Biochemist: A helical glycine with acidic residues on either side sits in the middle of this site on a Treponema hemerythrin family protein. The binder is a nanobody.

The target is: MSEIKGFEWEDSLSVGYNTIDLHHKKLLTIMGQFKDLFDLPQEEYKLKIGKILKNLSDYTYYHFEEEEKVMKEYGYPYLKEHAEIHKSFIKKIREAIVPLASGNIETGLQFYDFLGRWLVEHIAGADHDWAEYIHKEHPEAQF

The starting nanobody is: DVQLVESGGGLVQPGGSLRLSCAASESLFRIGSMAWYRQGPGEQRELVAVISRRGKTYYADSVKGRFTISRDNAKNMVYLLMSNLRPEDTAVYYCNRGLIAPWGQGTQVTVSS

Modelled complex:
């Protein structure tokens, strides 16, 4: 039996800002909903995969815009570099929607694994870089 | 140009230890967090550990308690101390800065059983 990896929130992922931590938790919740599709029969999976991918794409875009607004508001020097990483990821999600909606469960599982690894890596790494900058340069900031 | 050089890999027996090193350019190292990744045969590259500029760490579940990431900001070095190594840890190990740095050549770790 293959074991499907979960991508769950843990406190070490916290960037120390409540609004952004809630966004990250929501993204991991949507990933959990994506994971649940792989227990379904192929026909039911095909009916549901499109909505999950759409929700993920829309929420990721919203979250990245909000994150970039915070970086701009507090003068994070590497905003442009960070935003290019966001743009690249959004492009990958959007390019995957049509092929995955017509694909099988195995193809969807490979993309799920890529998305989850990418999200955790991005949150644990690059998102802490801007958050530590703001904690240091604007210790009174709340959001 | 951005440069990342991994070293310290090798052949070890199960239960053994290795310390990997990553030399990064000063400009790359100054910008942010550093991480170790690995790619086993036929597998996708996976995150192993992350260390923020100020030293906060994150570890993948598969290596928690066995691996320690550290950094020396004065030398622009990142390290991965690997203990209690298992055959499943066999992979090419890469360091990276999580935004835009190109991948280096990596360093091979082989845990033979």
């Amino acid at each position: 039996m293959s074991e499907i990896k979960g991508f769950e929130w843990e406190d070490s992922l916290s960037v120390g800002y409540n609004t952004i931590d809630l966004h990250h938790k929501k993204l991991l919740t949507i990933m959990g909903q994506f994971k649940d599709l792989f227990d379904l029969p192929q026909e039911e999976y095909k009916l549901k995969i499109g909505k999950i991918l759409k929700n993920l794409s829309d929420y990721t875009y919203y979250h990245f815009e909000e994150e970039e607004k915070v970086m701009k508001e507090y003068g994070y020097p590497y905003l442009k570099e960070h935003a290019e990483i966001h743009k690249s990821f959004i492009k990958k999600i959007r390019e995957a929607i049509v092929p995955l909606a017509s694909g099988n469960i195995e193809t969807g599982l490979q993309f799920y694994d890529f998305l989850g690894r990418w999200l955790v890596e991005h949150i644990a790494g690059a998102d802490h870089d801007w958050a530590e900058y703001i904690h240091k340069e604007h210790p009174e900031a709340q959001f | 140009d951005v440069q990342l050089v991994e070293s310290g890999g090798g052949l070890v027996q199960p239960g053994g230890s290795l310390r990997l090193s990553c030399a990064a350019s000063e400009s790359l190292f100054r910008i942010g967090s550093m991480a170790w990744y690995r790619q086993g045969p036929g597998e996708q590259r996976e995150l192993v550990a992350v260390i923020s500029r100020r030293g906060k760490t994150y570890y993948a579940d598969s290596v928690k308690g066995r691996f320690t990431i550290s950094r020396d900001n004065a030398k622009n070095m990142v390290y991965l101390l690997m203990s209690n190594l298992r055959p499943e840890d066999t992979a090419v190990y890469y360091c990276n800065r999580g935004l835009i740095a190109p991948w280096g050549q990596g360093t091979q770790v082989t845990v033979s059983s």

How should I read the results?

Structural biologist: Every structure and outcome here is computed, and none is measured. Numbering runs sequentially along each chain, without an antibody scheme. Each step edits the baseline, meaning the best design so far, and is compared with it.

Biochemist: The binder's framework Y58 lies against target E10, L13, V120 and A124. What happens to binding with Y58R?

Structural biologist: It likely drops steeply, and no reliable complex emerges. The ring probably covers that largely nonpolar patch in a way a flexible, charged arginine cannot.

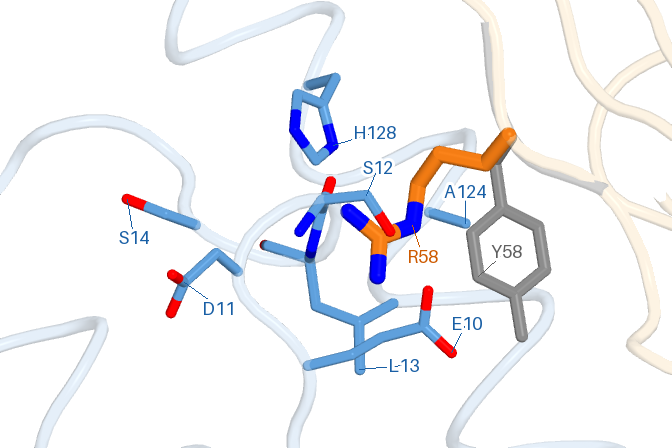
Y58R laid onto the earlier pose, with the old side chain gray, the new one orange, and target residues including E10, L13 and A124 blue. Each close-up shows one of several predicted models, with close polar atoms joined by dashes; the text counts only contacts that most of the models share.

Biochemist: S33 in CDR1 rests on target G125 and hydrogen-bonds to D129 through both backbone and side chain. Would S33E bind better or worse?

Structural biologist: Much worse, by prediction, with no convincing placement. Glutamate probably crowds the helix and brings negative charge up against D129.

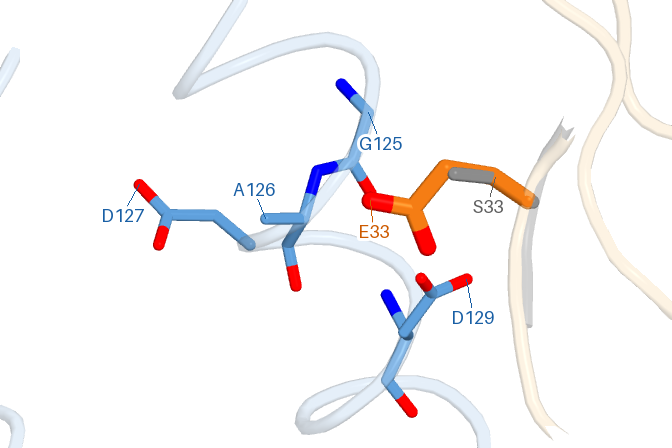
S33E laid onto the earlier pose, near target G125, A126 and D129.

Biochemist: K56 in CDR2 hydrogen-bonds to the target's S14 backbone and to H128, which it also leans on. Should K56Y enhance or reduce affinity?

Structural biologist: It is expected to do neither. Tyrosine still lies against H128 and bonds to the backbone of target S12 instead, apparently an even trade. The baseline keeps lysine.

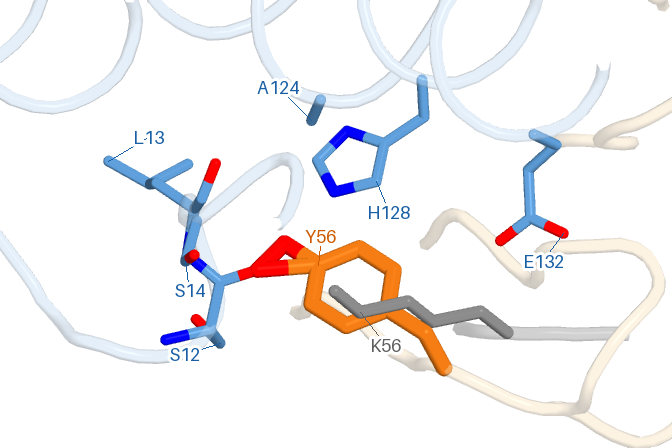
K56Y with target S12, S14 and H128.

Biochemist: Back to the binder's serine on G125 and D129. Does binding rise after S33R?

Structural biologist: No, predicted binding falls sharply, and the pose becomes uncertain. A charge complementary to D129 fares badly too, which suggests that size or the lost hydroxyl is the problem.

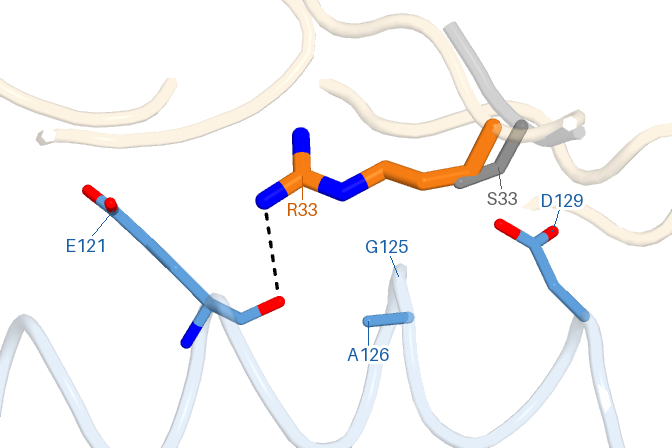
S33R with target E121, G125 and D129.

Biochemist: V50 in CDR2 touches target A124. What does V50F do to binding?

Structural biologist: It likely goes far down, with no dependable pose. There is probably too little room for a ring so near the helix.

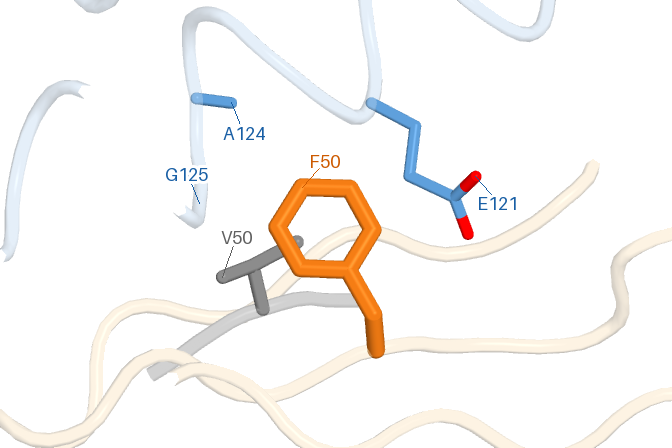
V50F with target E121, A124 and G125.

Biochemist: L99 in CDR3 only grazes target I85. If I order L99R, should I expect better or worse binding?

Structural biologist: Far better, according to the prediction, and it becomes the baseline. R99 forms a salt bridge with target E121, and the backbone of binder R53 gains a hydrogen bond to target E132. The likely reason is that a nearly idle side chain now pairs with an acid.

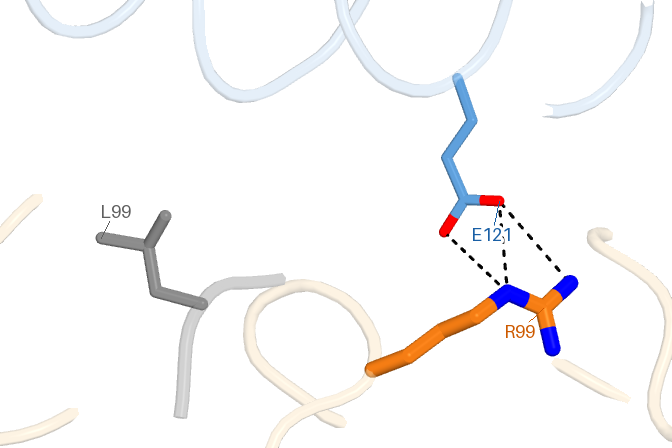
L99R beside target E121, with the old binder laid onto the new pose.

Biochemist: R54 in CDR2 lies along target E132 and bonds to it through its backbone. Is R54K expected to enhance or reduce affinity?

Structural biologist: It is expected to reduce it greatly. Lysine still touches E132 but loses the backbone bond, while binder K56 picks up contacts with target H128. Since the charge is unchanged, arginine's shape may be what holds this loop in position.

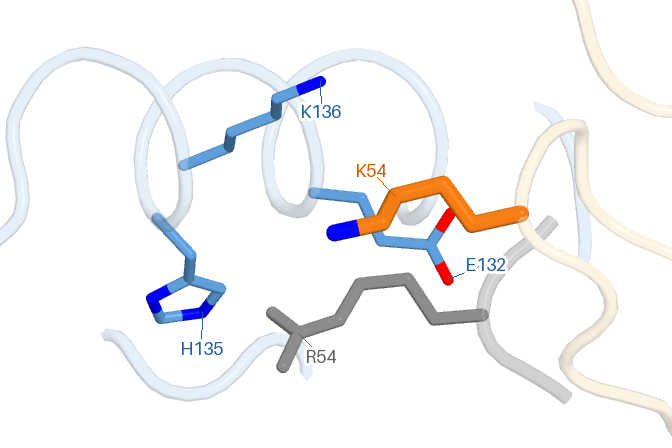
R54K with target E132, H135 and K136.

Biochemist: Its CDR2 neighbour R53 also makes a backbone hydrogen bond to target E132. Does binding rise after R53Y?

Structural biologist: Yes, predicted binding rises, and Y53 joins R99 in the baseline. Tyrosine makes the same backbone bond, so the contacts don't explain the gain.

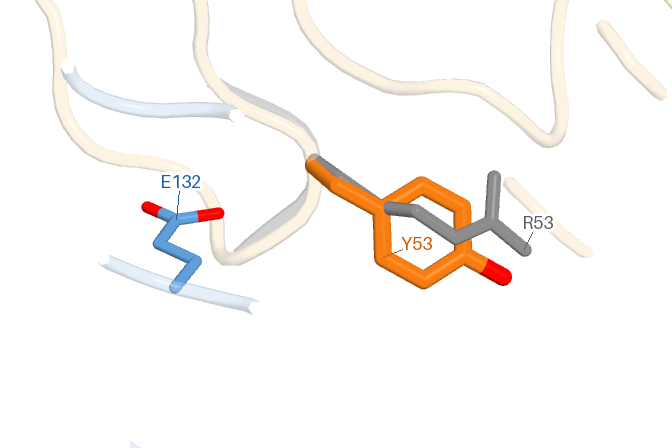
R53Y beside target E132.

Biochemist: In this baseline, binder S33 also hydrogen-bonds to the backbone of target G125, alongside its earlier contacts with G125 and D129. What happens with S33G?

Structural biologist: Binding likely goes down a long way, and the nanobody finds no clear position. Glycine cannot crowd anything, so the serine's hydroxyl bonds seem to matter in themselves, though a looser loop could contribute.

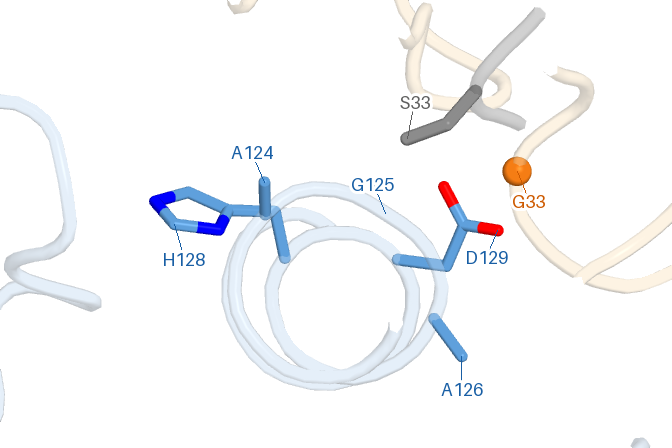
S33G with target G125, A126 and D129.

Biochemist: S52 in CDR2 hydrogen-bonds to target E132. Is S52L a better or worse binder than the baseline?

Structural biologist: Far worse in the prediction, with no trustworthy complex. Leucine has no hydroxyl for that bond and probably puts nonpolar bulk beside the acid.

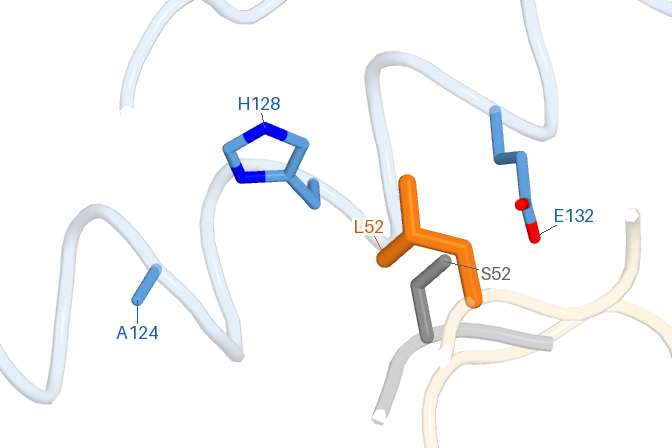
S52L with target A124, H128 and E132.

Biochemist: S33N offers an amide in place of the binder's hydroxyl at G125 and D129. Would that enhance or reduce affinity?

Structural biologist: A large reduction is expected, again without a settled pose. Polarity alone seems insufficient, and the bonding group probably has to sit at serine's short reach.

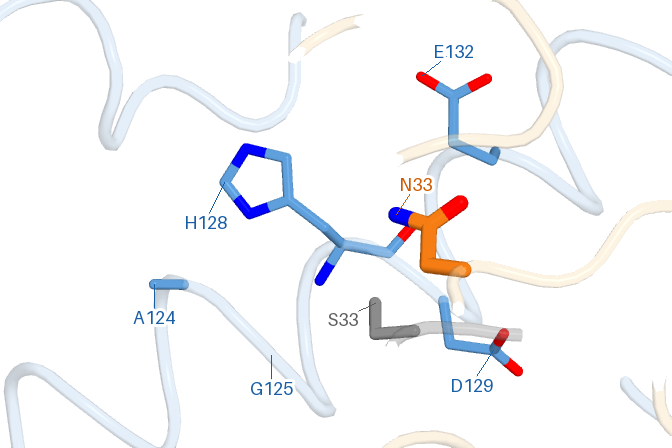
S33N with target G125, H128 and D129.

Biochemist: Take the binder's serine that bonds to E132 again. Does binding rise with S52P?

Structural biologist: No, it is predicted to fall heavily. Proline only brushes target H128, and binder K56 loses its bond to the target's S14 backbone. Binder R54, R97 and I100 gain contacts with target H135, Y78 and E81, respectively, but these apparently cannot replace the lost hydrogen bonds.

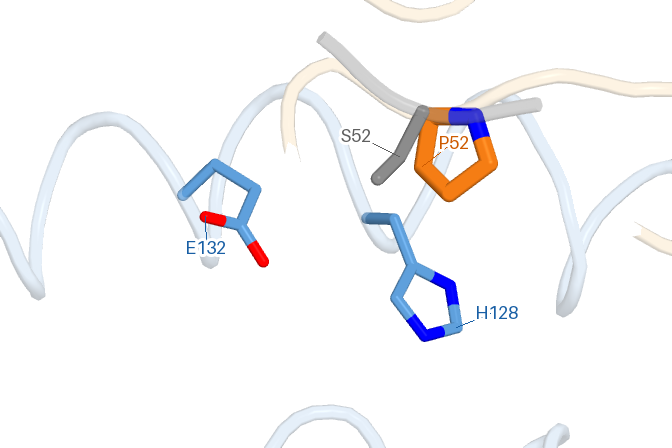
S52P with target H128 and E132.

Biochemist: And what happens with S52N, which swaps that same E132 partner for an amide?

Structural biologist: Binding likely drops a great deal, and the placement is unreliable. Together with leucine and proline, this suggests that the position needs a compact hydroxyl directed at E132.

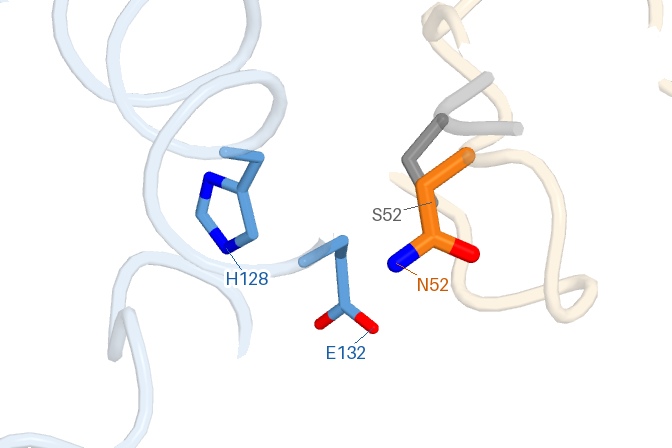
S52N with target H128 and E132.

Biochemist: V50G removes the binder side chain that rests on target A124. Better or worse?

Structural biologist: Modelled binding is much worse, with no well-defined complex. Valine seems to match the gap, whereas phenylalanine would overfill it and glycine would leave it empty.

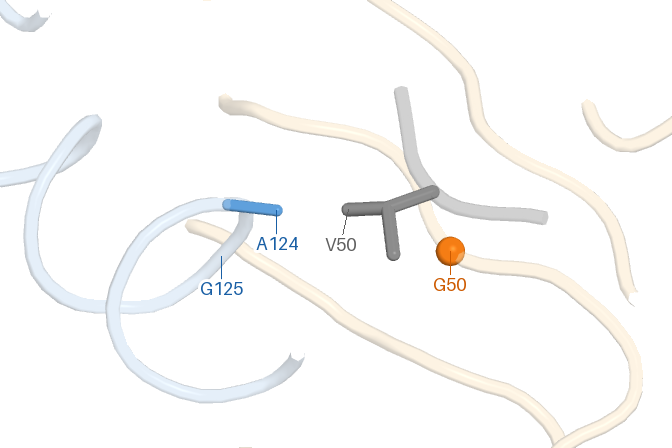
V50G with target A124 and G125.

Biochemist: R97 in CDR3 pairs with target D129 in the starting design, but has no consistent target contact in this baseline. Should R97K enhance or reduce affinity?

Structural biologist: It is expected to enhance it, and K97 enters the baseline. Lysine restores the salt bridge with D129, perhaps because its shorter side chain places the charge better in this pose.

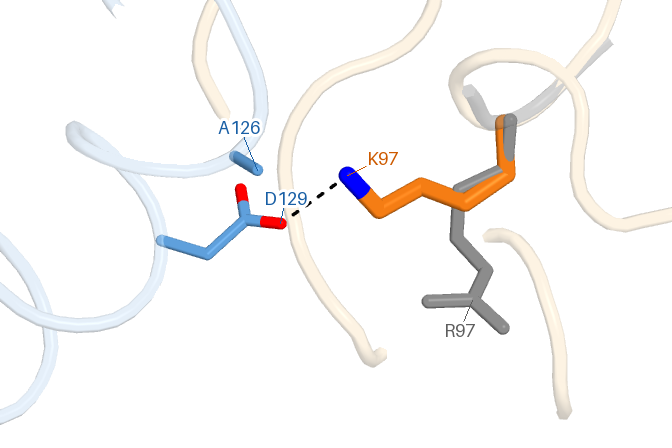
R97K with target A126 and D129.

Biochemist: Binder R99 lies against target E121 and forms a salt bridge with it. Does binding rise after R99F?

Structural biologist: No, computed binding falls steeply, so arginine stays. Phenylalanine touches target R117, W118 and E121, and binder A35 and V50 also reach E121, but the salt bridge is gone. Binder S33 trades its bond to the G125 backbone for one to A126, Y53 loses its bond to target E132, and D61 loses a salt bridge with target K5. The extra packing apparently cannot repay those polar losses.

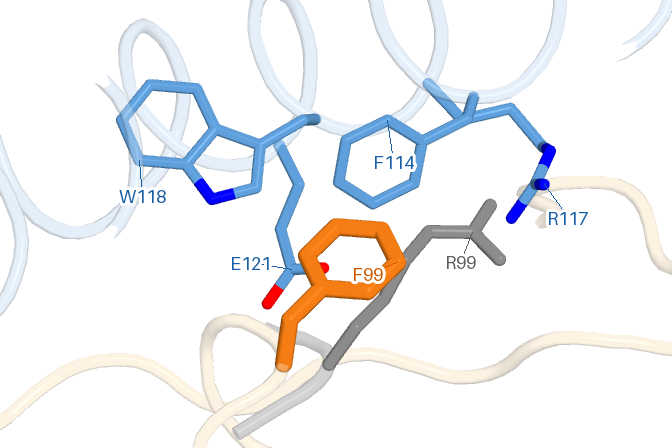
R99F with target R117, W118 and E121, with the old binder laid onto the new pose.

Biochemist: Which design comes out best overall?

Structural biologist: The one carrying R53Y, R97K and L99R. It is predicted to bind far better than the start, and its interface is modelled with confidence.

Its sequence is: DVQLVESGGGLVQPGGSLRLSCAASESLFRIGSMAWYRQGPGEQRELVAVISYRGKTYYADSVKGRFTISRDNAKNMVYLLMSNLRPEDTAVYYCNKGRIAPWGQGTQVTVSS

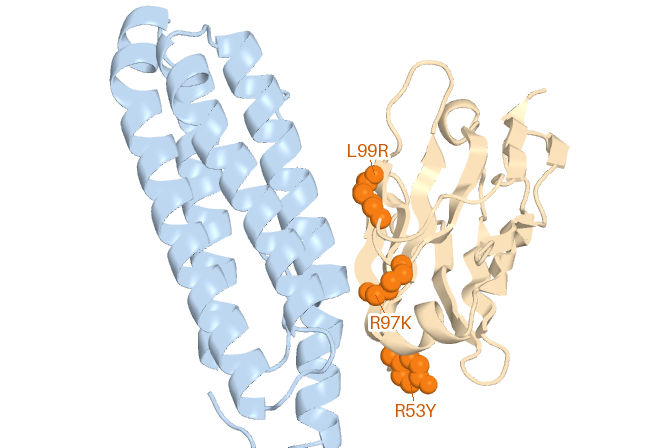
The whole final complex, with the target pale blue, the binder pale orange, and side chains that differ from the start as orange spheres.

Biochemist: So what does this target want from a binder?

Structural biologist: The predictions favor well-placed partners for its helical acids. In CDR3, that means arginine at 99 for target E121 and lysine at 97 for D129. They favor serine at binder 33, against G125 and D129, and at 52, facing E132. The backbones of binder Y53 and R54 also bond to E132, though why tyrosine helps remains unclear.

For packing, they favor valine at binder 50 on target A124 and tyrosine at 58 over L13, V120 and A124. Binder position 56 accepts either lysine or tyrosine.

They argue against replacing either serine, making 50 much larger or smaller, putting arginine at 58, or trading the salt bridge at 99 for aromatic contact. Nor should arginine and lysine be treated as interchangeable, since the same swap is predicted to help at 97 and to hurt badly at 54.